The part of the target that this binder covers is a mixed surface: greasy and aromatic side chains from a short strand and two helices, with acidic residues scattered around them and a cysteine at the chain's very end. The target is a bacterial zinc-binding protein, and the binder is a minibinder that lays two lysine-rich helices across that surface. Both the structures and the verdicts on binding came from computation; nothing here was measured at the bench.

Target sequence: MNAPQKTDKSFPLVYSCSGCSSAAQTANKVAIVLDREHVAEMSCIAGVGGDVPKLVKVAKSGRPIIGIDGCALACVKNVLRRHGVEPAVWHELSQYEVEKIYGQDYDPENVAKVTAIVKESLSVLDC

Starting binder sequence: NHNHEKKKRKIAKIVKKPLIKMGKKIVKKAIKKGASKKEIKKLIKKLKKTIRKIIIRVLKILN

Modelled complex:
């Protein structure tokens, strides 16, 4: 993964959790879709969790952050909070009937639904 | 369908909570920038309207 470029505030950043469950894989795929559609810039939560200086700097840049966690453990939210960073928009996917199933991939229907939900919630940032 | 409507009310409440928290942060930022009381009242009204629209659209997506 290339180091994220610092820009003015054209794109929010998106972070997903990195677990292997169907819910975590859904969170990861949604973040990728938002990045590929140029709605957000996906950045590396593992780098922030590992205190990698360049990636921590991106997280602390002042850009709005979308956090997507697959379950109530809220790993993305907690990693960001270690560095004094709060997501502007945060979603925990168990609240959207996305099941947490180990050994199972994401369901494309769930990816489409969650992507649409995240996009709708971003309109609050226009206020 | 009674159970369907109960699920929709639960989901709406759950989705609304983080949006209200975000709205409070937006208002706090406007206060720090020196917005007048009149401007803050307008902002809160706009946020409530926006959050209601988001919830309606999210429930349609989940339906």
């Amino acid at each position: 993964m290339n180091a994220p470029q610092k820009t003015d505030k054209s794109f929010p950043l998106v972070y997903s959790c990195s677990g292997c469950s169907s819910a975590a894989q859904t969170a990861n795929k949604v973040a990728i879709v938002l990045d590929r559609e140029h709605v957000a810039e996906m950045s590396c939560i593992a780098g922030v969790g590992g205190d990698v200086p360049k990636l921590v700097k991106v997280a602390k840049s002042g850009r709005p952050i979308i956090g997507i966690d697959g379950c109530a453990l809220a790993c993305v939210k907690n990693v960001l909070r270690r560095h004094g960073v709060e997501p502007a928009v945060w979603h925990e996917l168990s609240q959207y009937e996305v099941e947490k199933i180990y050994g199972q991939d994401y369901d494309p229907e769930n990816v489409a639904k969650v992507t649409a939900i995240v996009k709708e919630s971003l309109s609050v940032l226009d206020c | 369908n009674h159970n369907h409507e109960k699920k929709k009310r639960k989901i709406a409440k759950i989705v609304k909570k983080p949006l209200i928290k975000m709205g409070k942060k937006i208002v706090k930022k406007a206060i720090k920038k020196g917005a007048s009381k009149k401007e803050i009242k307008k902002l809160i009204k706009k946020l409530k309207k926006t959050i209601r629209k988001i919830i309606i659209r999210v429930l349609k997506i989940l339906n």

In the starting model, the binder's first helix placed I14 and V15 against the target's Q95 and Y96, L19 against S121 and V124, M22 against A88 and L125, and I26 against V124. K21 formed a salt bridge with the target's E86. On the second helix, L43, K46, L47 and T50 gathered around the target's C127, with T50 also reaching S123. Further along, I54 lay over E120, S121 and V124, R57 paired with E120, and V58, I61 and L62 covered I117, with I61 also meeting K113 and A116. This was the first reference, and each round was judged against the best design so far.

The first round combined two swaps, M22F/L47I. In the reference, the binder's M22 sat against the target's A88 and L125, while L47 sat against C127. The double variant was predicted to bind worse, so the reference stayed. The model gave no trustworthy placement for either new side chain. Phenylalanine is bulkier and stiffer than methionine and may have fitted poorly, but the pair was tested together, so neither swap can be blamed alone.

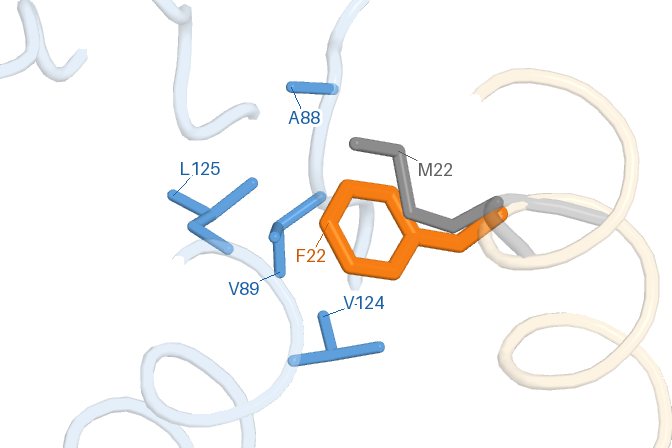
Close-up of M22F laid onto the earlier design's pose, with the old side chain in gray, the new one in orange and the target's A88, V89, V124 and L125 in blue. Each close-up shows one of several predicted models, with close polar atoms joined by dashes; a bond that most other predictions lack is treated as absent in the text.

The second round made a single swap, R57K. The binder's R57 had both lain against the target's E120 and formed a salt bridge with it. Lysine was predicted to impair binding, and the reference was kept. No reliable pose came with the variant, so its contacts cannot be read. Both side chains carry a positive charge, so loss of charge cannot be the explanation, and the contacts offer no other.

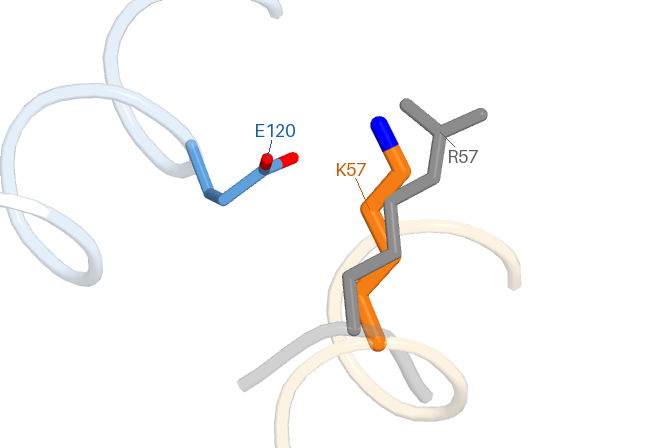
Close-up of R57K laid onto the earlier design's pose, with the target's E120.

Round three kept that same lysine swap and added another: M22A/R57K. The old M22 touched the target's A88 and L125, and the old R57 held E120. This combination was also predicted to bind worse than the reference, which again stood. Neither new residue was placed with confidence. Because R57K had already scored poorly by itself, this result says little about what alanine does at position 22.

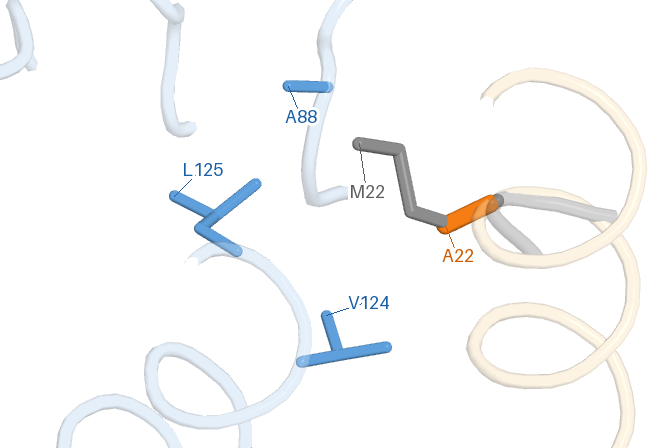
Close-up of M22A laid onto the earlier design's pose, with the target's A88, V124 and L125.

The fourth round changed two neighbors on the second helix, R57L/V58S. R57 was the partner of the target's E120, and V58 rested on I117. Binding was predicted to be worse, and the reference did not move. The new contacts could not be read. Leucine cannot offer a charge to a glutamate, and serine is a more polar neighbor for an isoleucine, so either swap could plausibly have hurt; the round does not separate them.

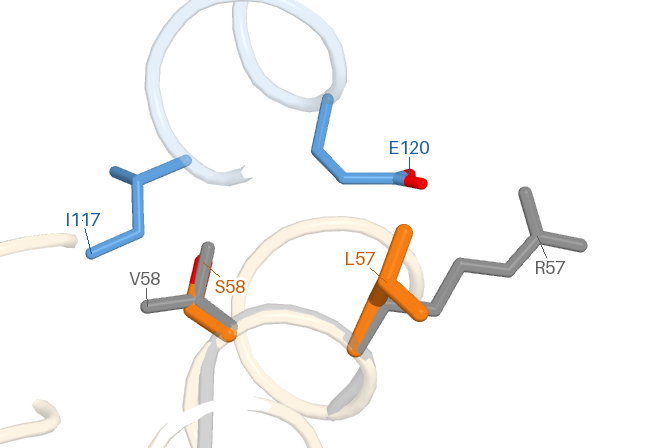
Close-up of R57L and V58S laid onto the earlier design's pose, with the target's I117 and E120.

Round five tested I54M. The binder's I54 lay across the target's E120, S121 and V124. Methionine was predicted to impair binding, leaving the reference as it was. Its position was too uncertain to list contacts. Both residues are nonpolar, so a likely cause is shape: methionine is longer and more flexible than isoleucine.

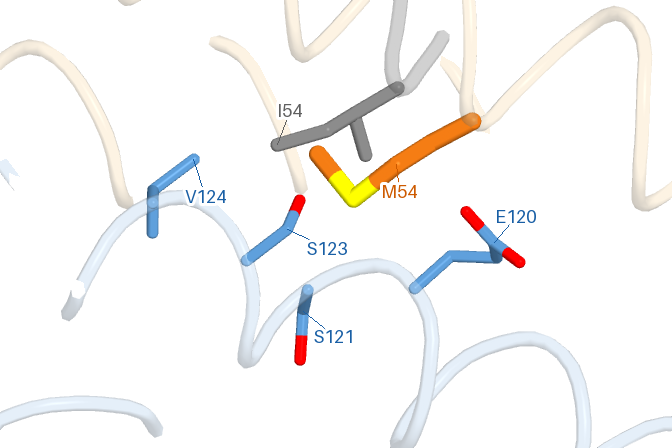
Close-up of I54M with the target's E120, S121, S123 and V124.

Round six trimmed two side chains on the first helix, V15A/M22A. V15 had rested on the target's Y96, and M22 on A88 and L125. This design was predicted to bind better and became the new reference. The alanines themselves made only light contact, A15 with the target's Y96 and I117, and A22 with A88, V89 and V124. Elsewhere, the binder's K10 gained a salt bridge with E97, the side chain of K25 gained a hydrogen bond to the backbone of P87, and I54 now reached S123. These gains may have outweighed the lost bulk, though the round cannot say which alanine mattered.

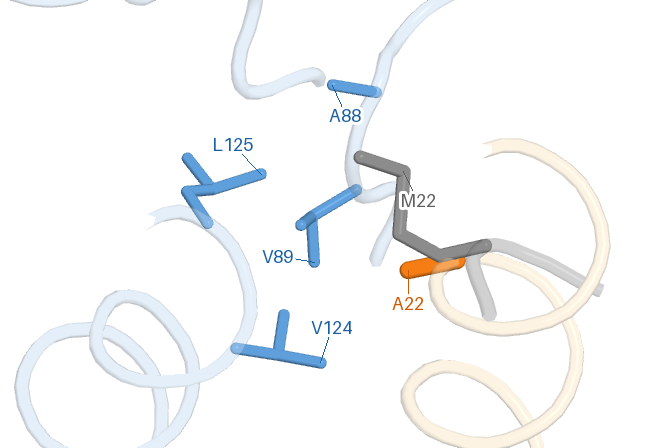
Close-up of M22A with the target's A88, V89, V124 and L125.

The seventh round paired I14V/R57L. In the new reference, the binder's I14 packed against the target's Q95 and Y96, and R57 kept its salt bridge with E120. The variant was predicted to bind much worse, so the reference held. Neither replacement had a dependable pose. Valine offers less nonpolar surface than isoleucine, and leucine gives up the charge facing E120; either loss, or both, may lie behind the drop.

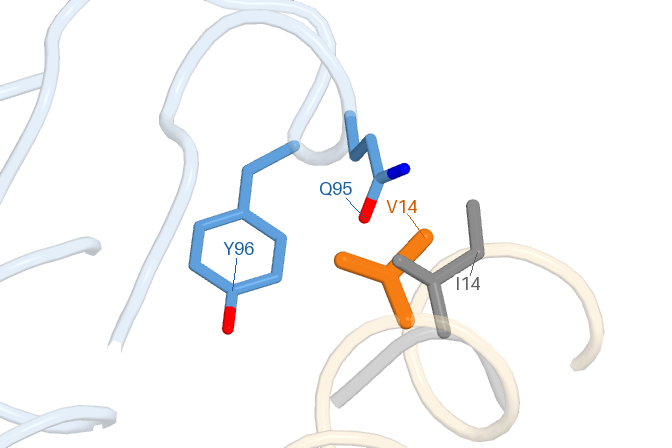
Close-up of I14V laid onto the earlier design's pose, with the target's Q95 and Y96.

Round eight moved to a position not yet touched, with P18D. The binder's P18 sat in the first helix and only grazed the target's W90, H91 and Y96. Aspartate was predicted to impair binding severely, and the reference was unchanged. The model did not settle on a pose for it. A negative charge facing largely aromatic neighbors, on a surface with several acidic residues, is a plausible reason.

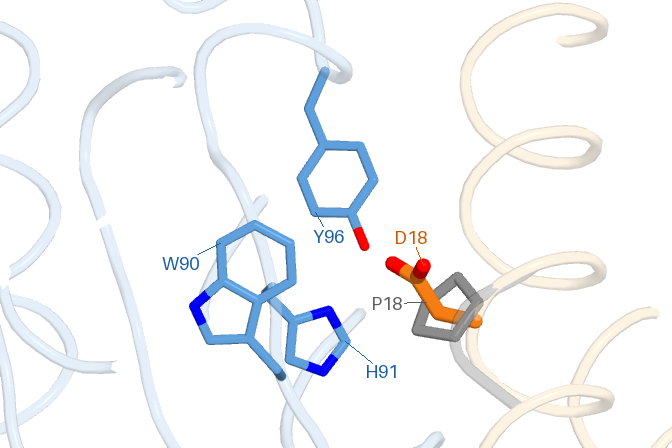
Close-up of P18D laid onto the earlier design's pose, with the target's W90, H91 and Y96.

The next round stayed at that position with P18N. The starting point was the same proline, with its slight contact to the target's W90, H91 and Y96. Asparagine was predicted to improve binding by a wide margin, and the design became the new reference. N18 formed a hydrogen bond with the target's Y96. The binder's I11 also came to rest on Y96, and I61 on I117, while V58 and I61 both let go of E120. Asparagine is close to aspartate in size but carries no charge, so a neutral polar group that can hydrogen bond seems to suit this spot.

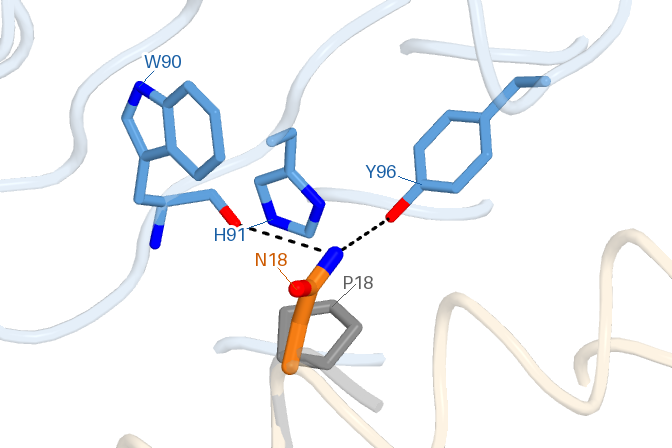
Close-up of P18N with the target's W90, H91 and Y96.

Round ten tried L47E on the second helix. The binder's L47 made a nonpolar contact with the target's C127. The swap was predicted to make binding worse, and the reference remained. E47 found no lasting partner on the target, and its neighbor T50 lost its own contact with C127. A charged side chain probably cannot replace the greasy contact that leucine provided.

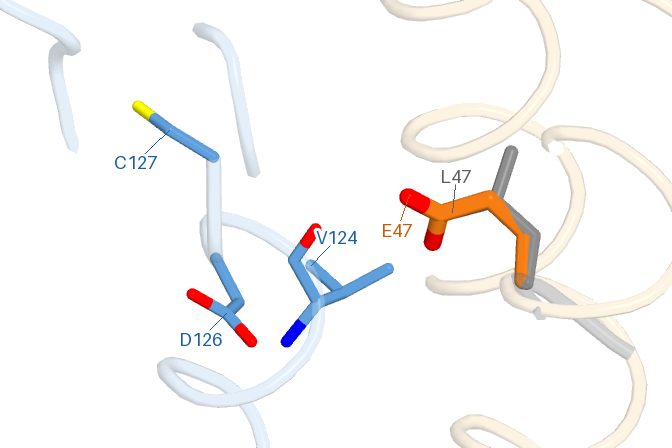
Close-up of L47E with the target's V124, D126 and C127.

Round eleven returned to position 15 with A15V, putting back the residue the starting design had there. A15 had only brushed the target's Y96. Valine was predicted to bind better, and this design became the reference. V15 now packed against both Y96 and I117. The larger nonpolar side chain probably covers more of this greasy patch. The result also shows that the earlier V15A swap was not needed once the rest of the design had changed.

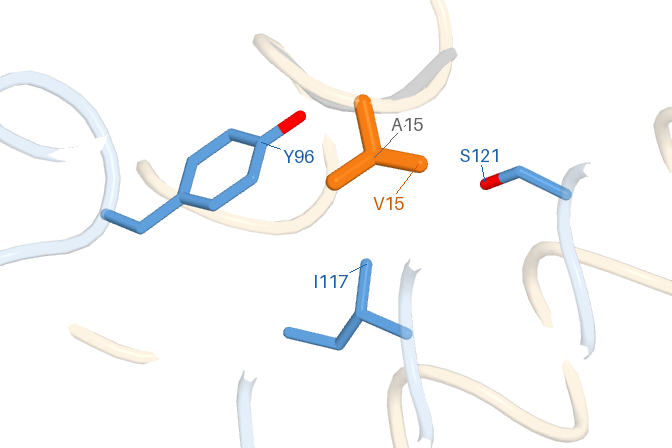
Close-up of A15V with the target's Y96, I117 and S121.

The twelfth round took the same position back to alanine while changing another, V15A/L19Y. V15 packed on the target's Y96 and I117, and L19 on S121 and V124. The pair was predicted to bind about as well as the reference, which was therefore kept. A15 still touched Y96. Y19 packed on E120, S121 and V124, and its side chain made a hydrogen bond to the backbone of I117, while K25 picked up A88. Against that, N18 lost a hydrogen bond to the backbone of W90, and I54 lost S121 and V124. Gains and losses may simply have balanced.

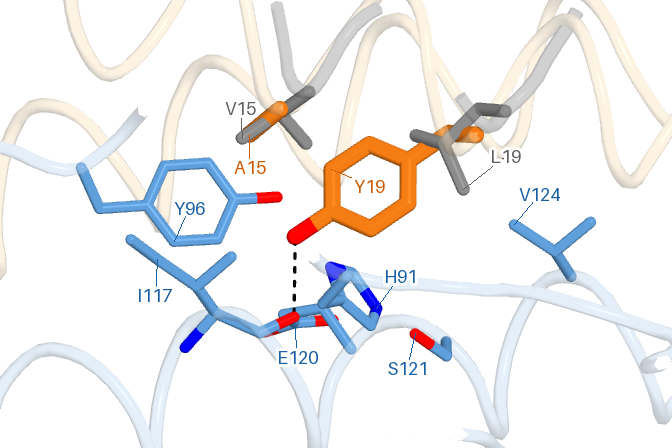
Close-up of L19Y and V15A with the target's H91, Y96, I117, E120, S121 and V124.

Round thirteen made a conservative swap, L47V. The binder's L47 rested on the target's C127. Binding was predicted to be essentially unchanged, so the reference stayed in place. V47 kept the contact with C127, which fits the idea that a nonpolar side chain matters here more than its exact size.

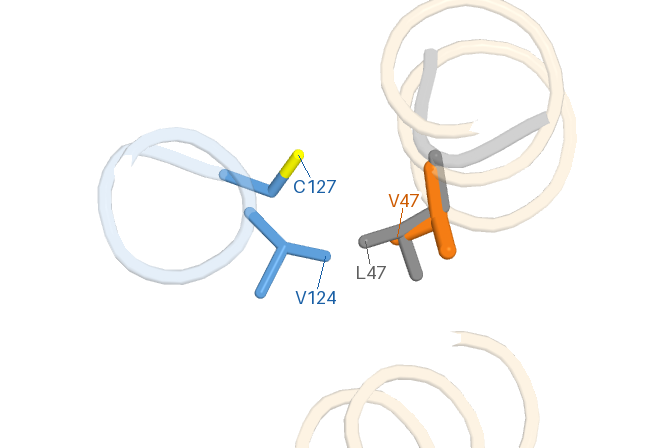
Close-up of L47V with the target's V124 and C127.

Next door, round fourteen tested K46N. K46 also leaned on the target's C127. The variant was predicted to perform on a par with the reference and was not carried forward. N46 kept only a faint contact with C127. The lysine's contact there probably contributes little.

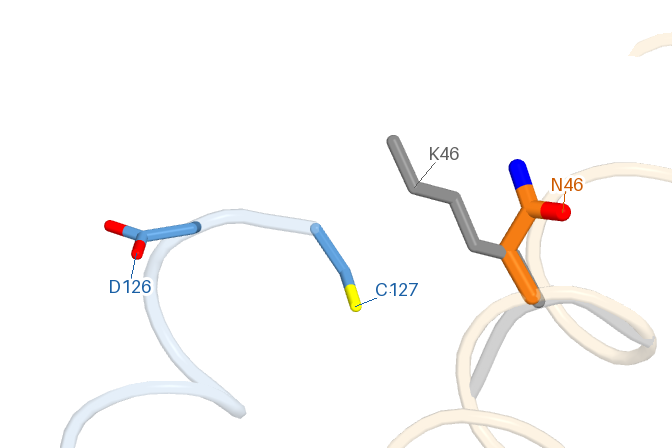
Close-up of K46N with the target's D126 and C127.

Round fifteen exchanged one basic residue for another at two places, K25R/R57K. K25 packed on the target's E86, formed a salt bridge with it and hydrogen-bonded through its side chain to the backbone of P87; R57 now packed on E120. The prediction showed no real difference, and the reference was retained. R25 kept those contacts and added a hydrogen bond to the backbone of A88, while K57 packed on E120 and formed a salt bridge with it. Positive charge was preserved at both sites, which probably explains the tie. R57K had looked harmful in the starting design, so its effect seems to depend on context.

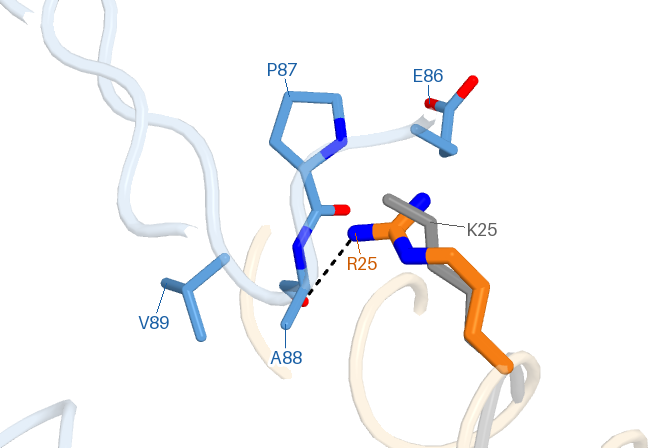
Close-up of K25R with the target's E86, P87, A88 and V89.

Round sixteen removed the charge at one of those places with K25N. The old lysine had its salt bridge to the target's E86 and its hydrogen bond to the backbone of P87. Even so, binding was predicted to be about the same, and the reference did not change. N25 merely skimmed E86. The salt bridge looked persuasive in the model but seems to add little to the predicted binding.

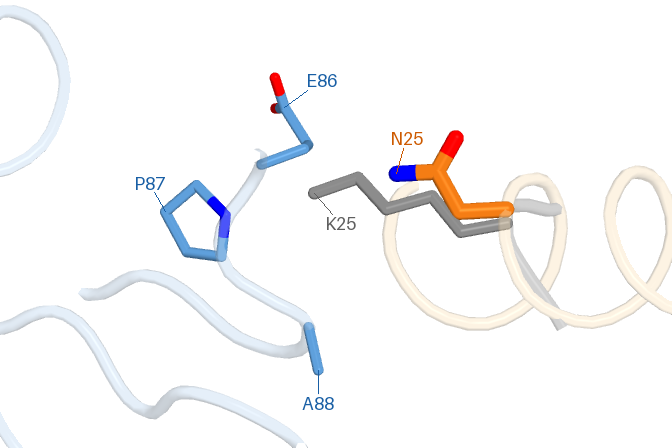
Close-up of K25N with the target's E86, P87 and A88.

Round seventeen placed a charge in the middle of the first helix's contact face with L19R. The binder's L19 packed on the target's S121 and V124. Arginine was predicted to bind much worse, and the reference was kept. Its pose was too poorly defined to interpret. A long charged side chain is likely a poor replacement for a nonpolar one beside V124.

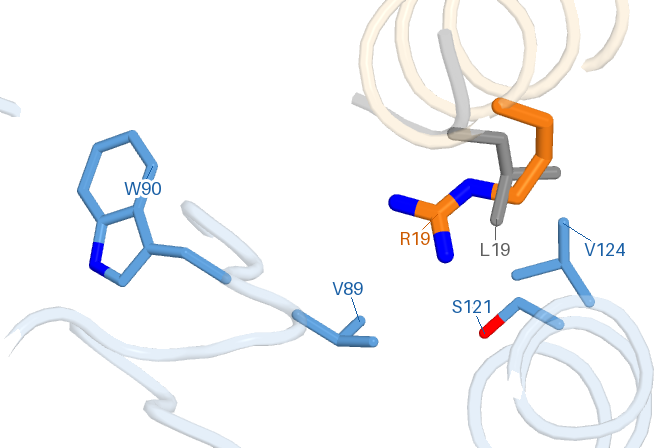
Close-up of L19R with the target's V89, W90, S121 and V124.

Round eighteen went back to position 18 with N18Y. The asparagine was hydrogen-bonded to the target's Y96 and, through its side chain, to the backbone of W90. Tyrosine was predicted to impair binding strongly, so the reference stood. No confident contacts emerged for Y18. It is much larger than asparagine, and probably could not take up the same place.

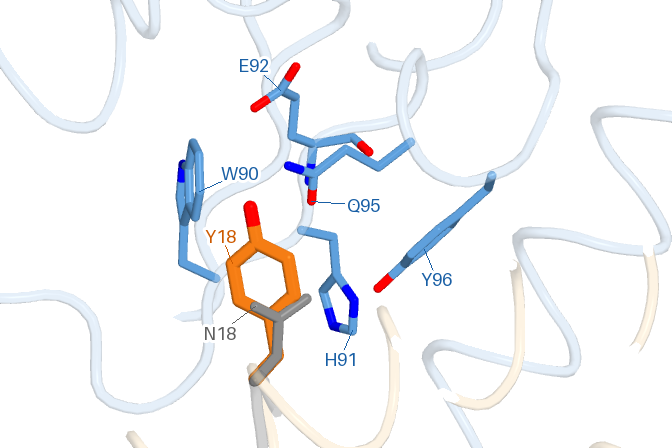
Close-up of N18Y laid onto the earlier design's pose, with the target's W90, H91, E92, Q95 and Y96.

Round nineteen cut back a nonpolar residue with I26A. The binder's I26 packed on the target's V124 and L125. The variant was predicted to bind about as well as the reference, which was not replaced. A26 made no steady contact with the target, and N18 lost its hydrogen bond to the backbone of W90. The contacts do not explain why these losses cost so little.

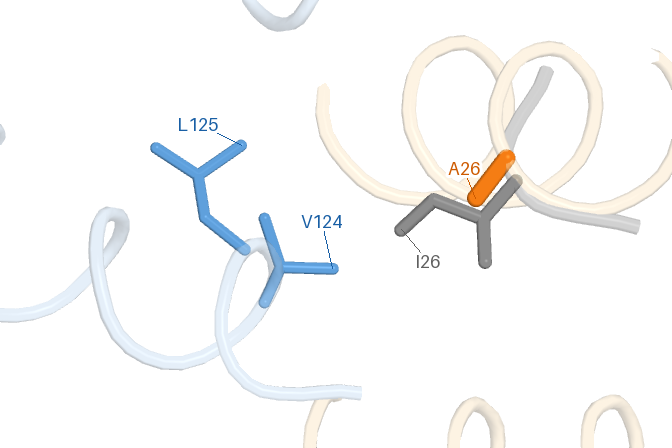
Close-up of I26A with the target's V124 and L125.

The best design overall was thus the one that emerged from round eleven. It differs from the start only by M22A and P18N, and is predicted to bind much better than the starting design.

Final binder sequence: NHNHEKKKRKIAKIVKKNLIKAGKKIVKKAIKKGASKKEIKKLIKKLKKTIRKIIIRVLKILN

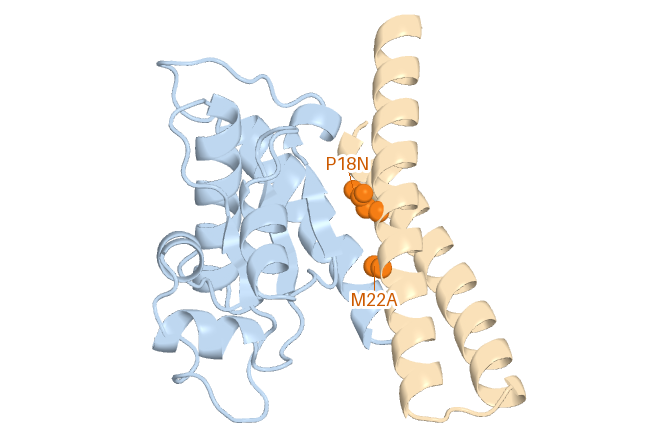
The whole final complex, with the target in pale blue, the binder in pale orange and the side chains that differ from the start as orange spheres.

What the predictions favor is a first helix that meets the target's Y96, W90 and V124 closely and without excess charge. Position 18 matters most: a small, neutral, hydrogen-bonding asparagine did far better than proline, while aspartate and tyrosine were both strongly disfavored. Position 15 is best filled by valine against Y96 and I117, though alanine was tolerated alongside L19Y. Position 19 wants a nonpolar or perhaps aromatic side chain beside S121 and V124, and not arginine. At position 22 alanine is part of the best design, but it was never tested alone, so its share of the gain remains unsettled.

On the second helix, position 47 calls for leucine or valine near C127 and should not carry a negative charge. Isoleucine is the better choice at 54, where methionine did worse in the starting design. A positive charge at 57 facing E120 is the safer option: both leucine variants did worse, though each came with a second swap, and lysine did worse early but was tolerated later beside K25R. Isoleucine at 14 and valine at 58 are sensible to keep, although their replacements were tested only in pairs. Positions 25, 26 and 46 appear forgiving, which makes them reasonable places to vary for other purposes. The broader lesson is that a visible contact, even a salt bridge, is not always one the predicted binding depends on.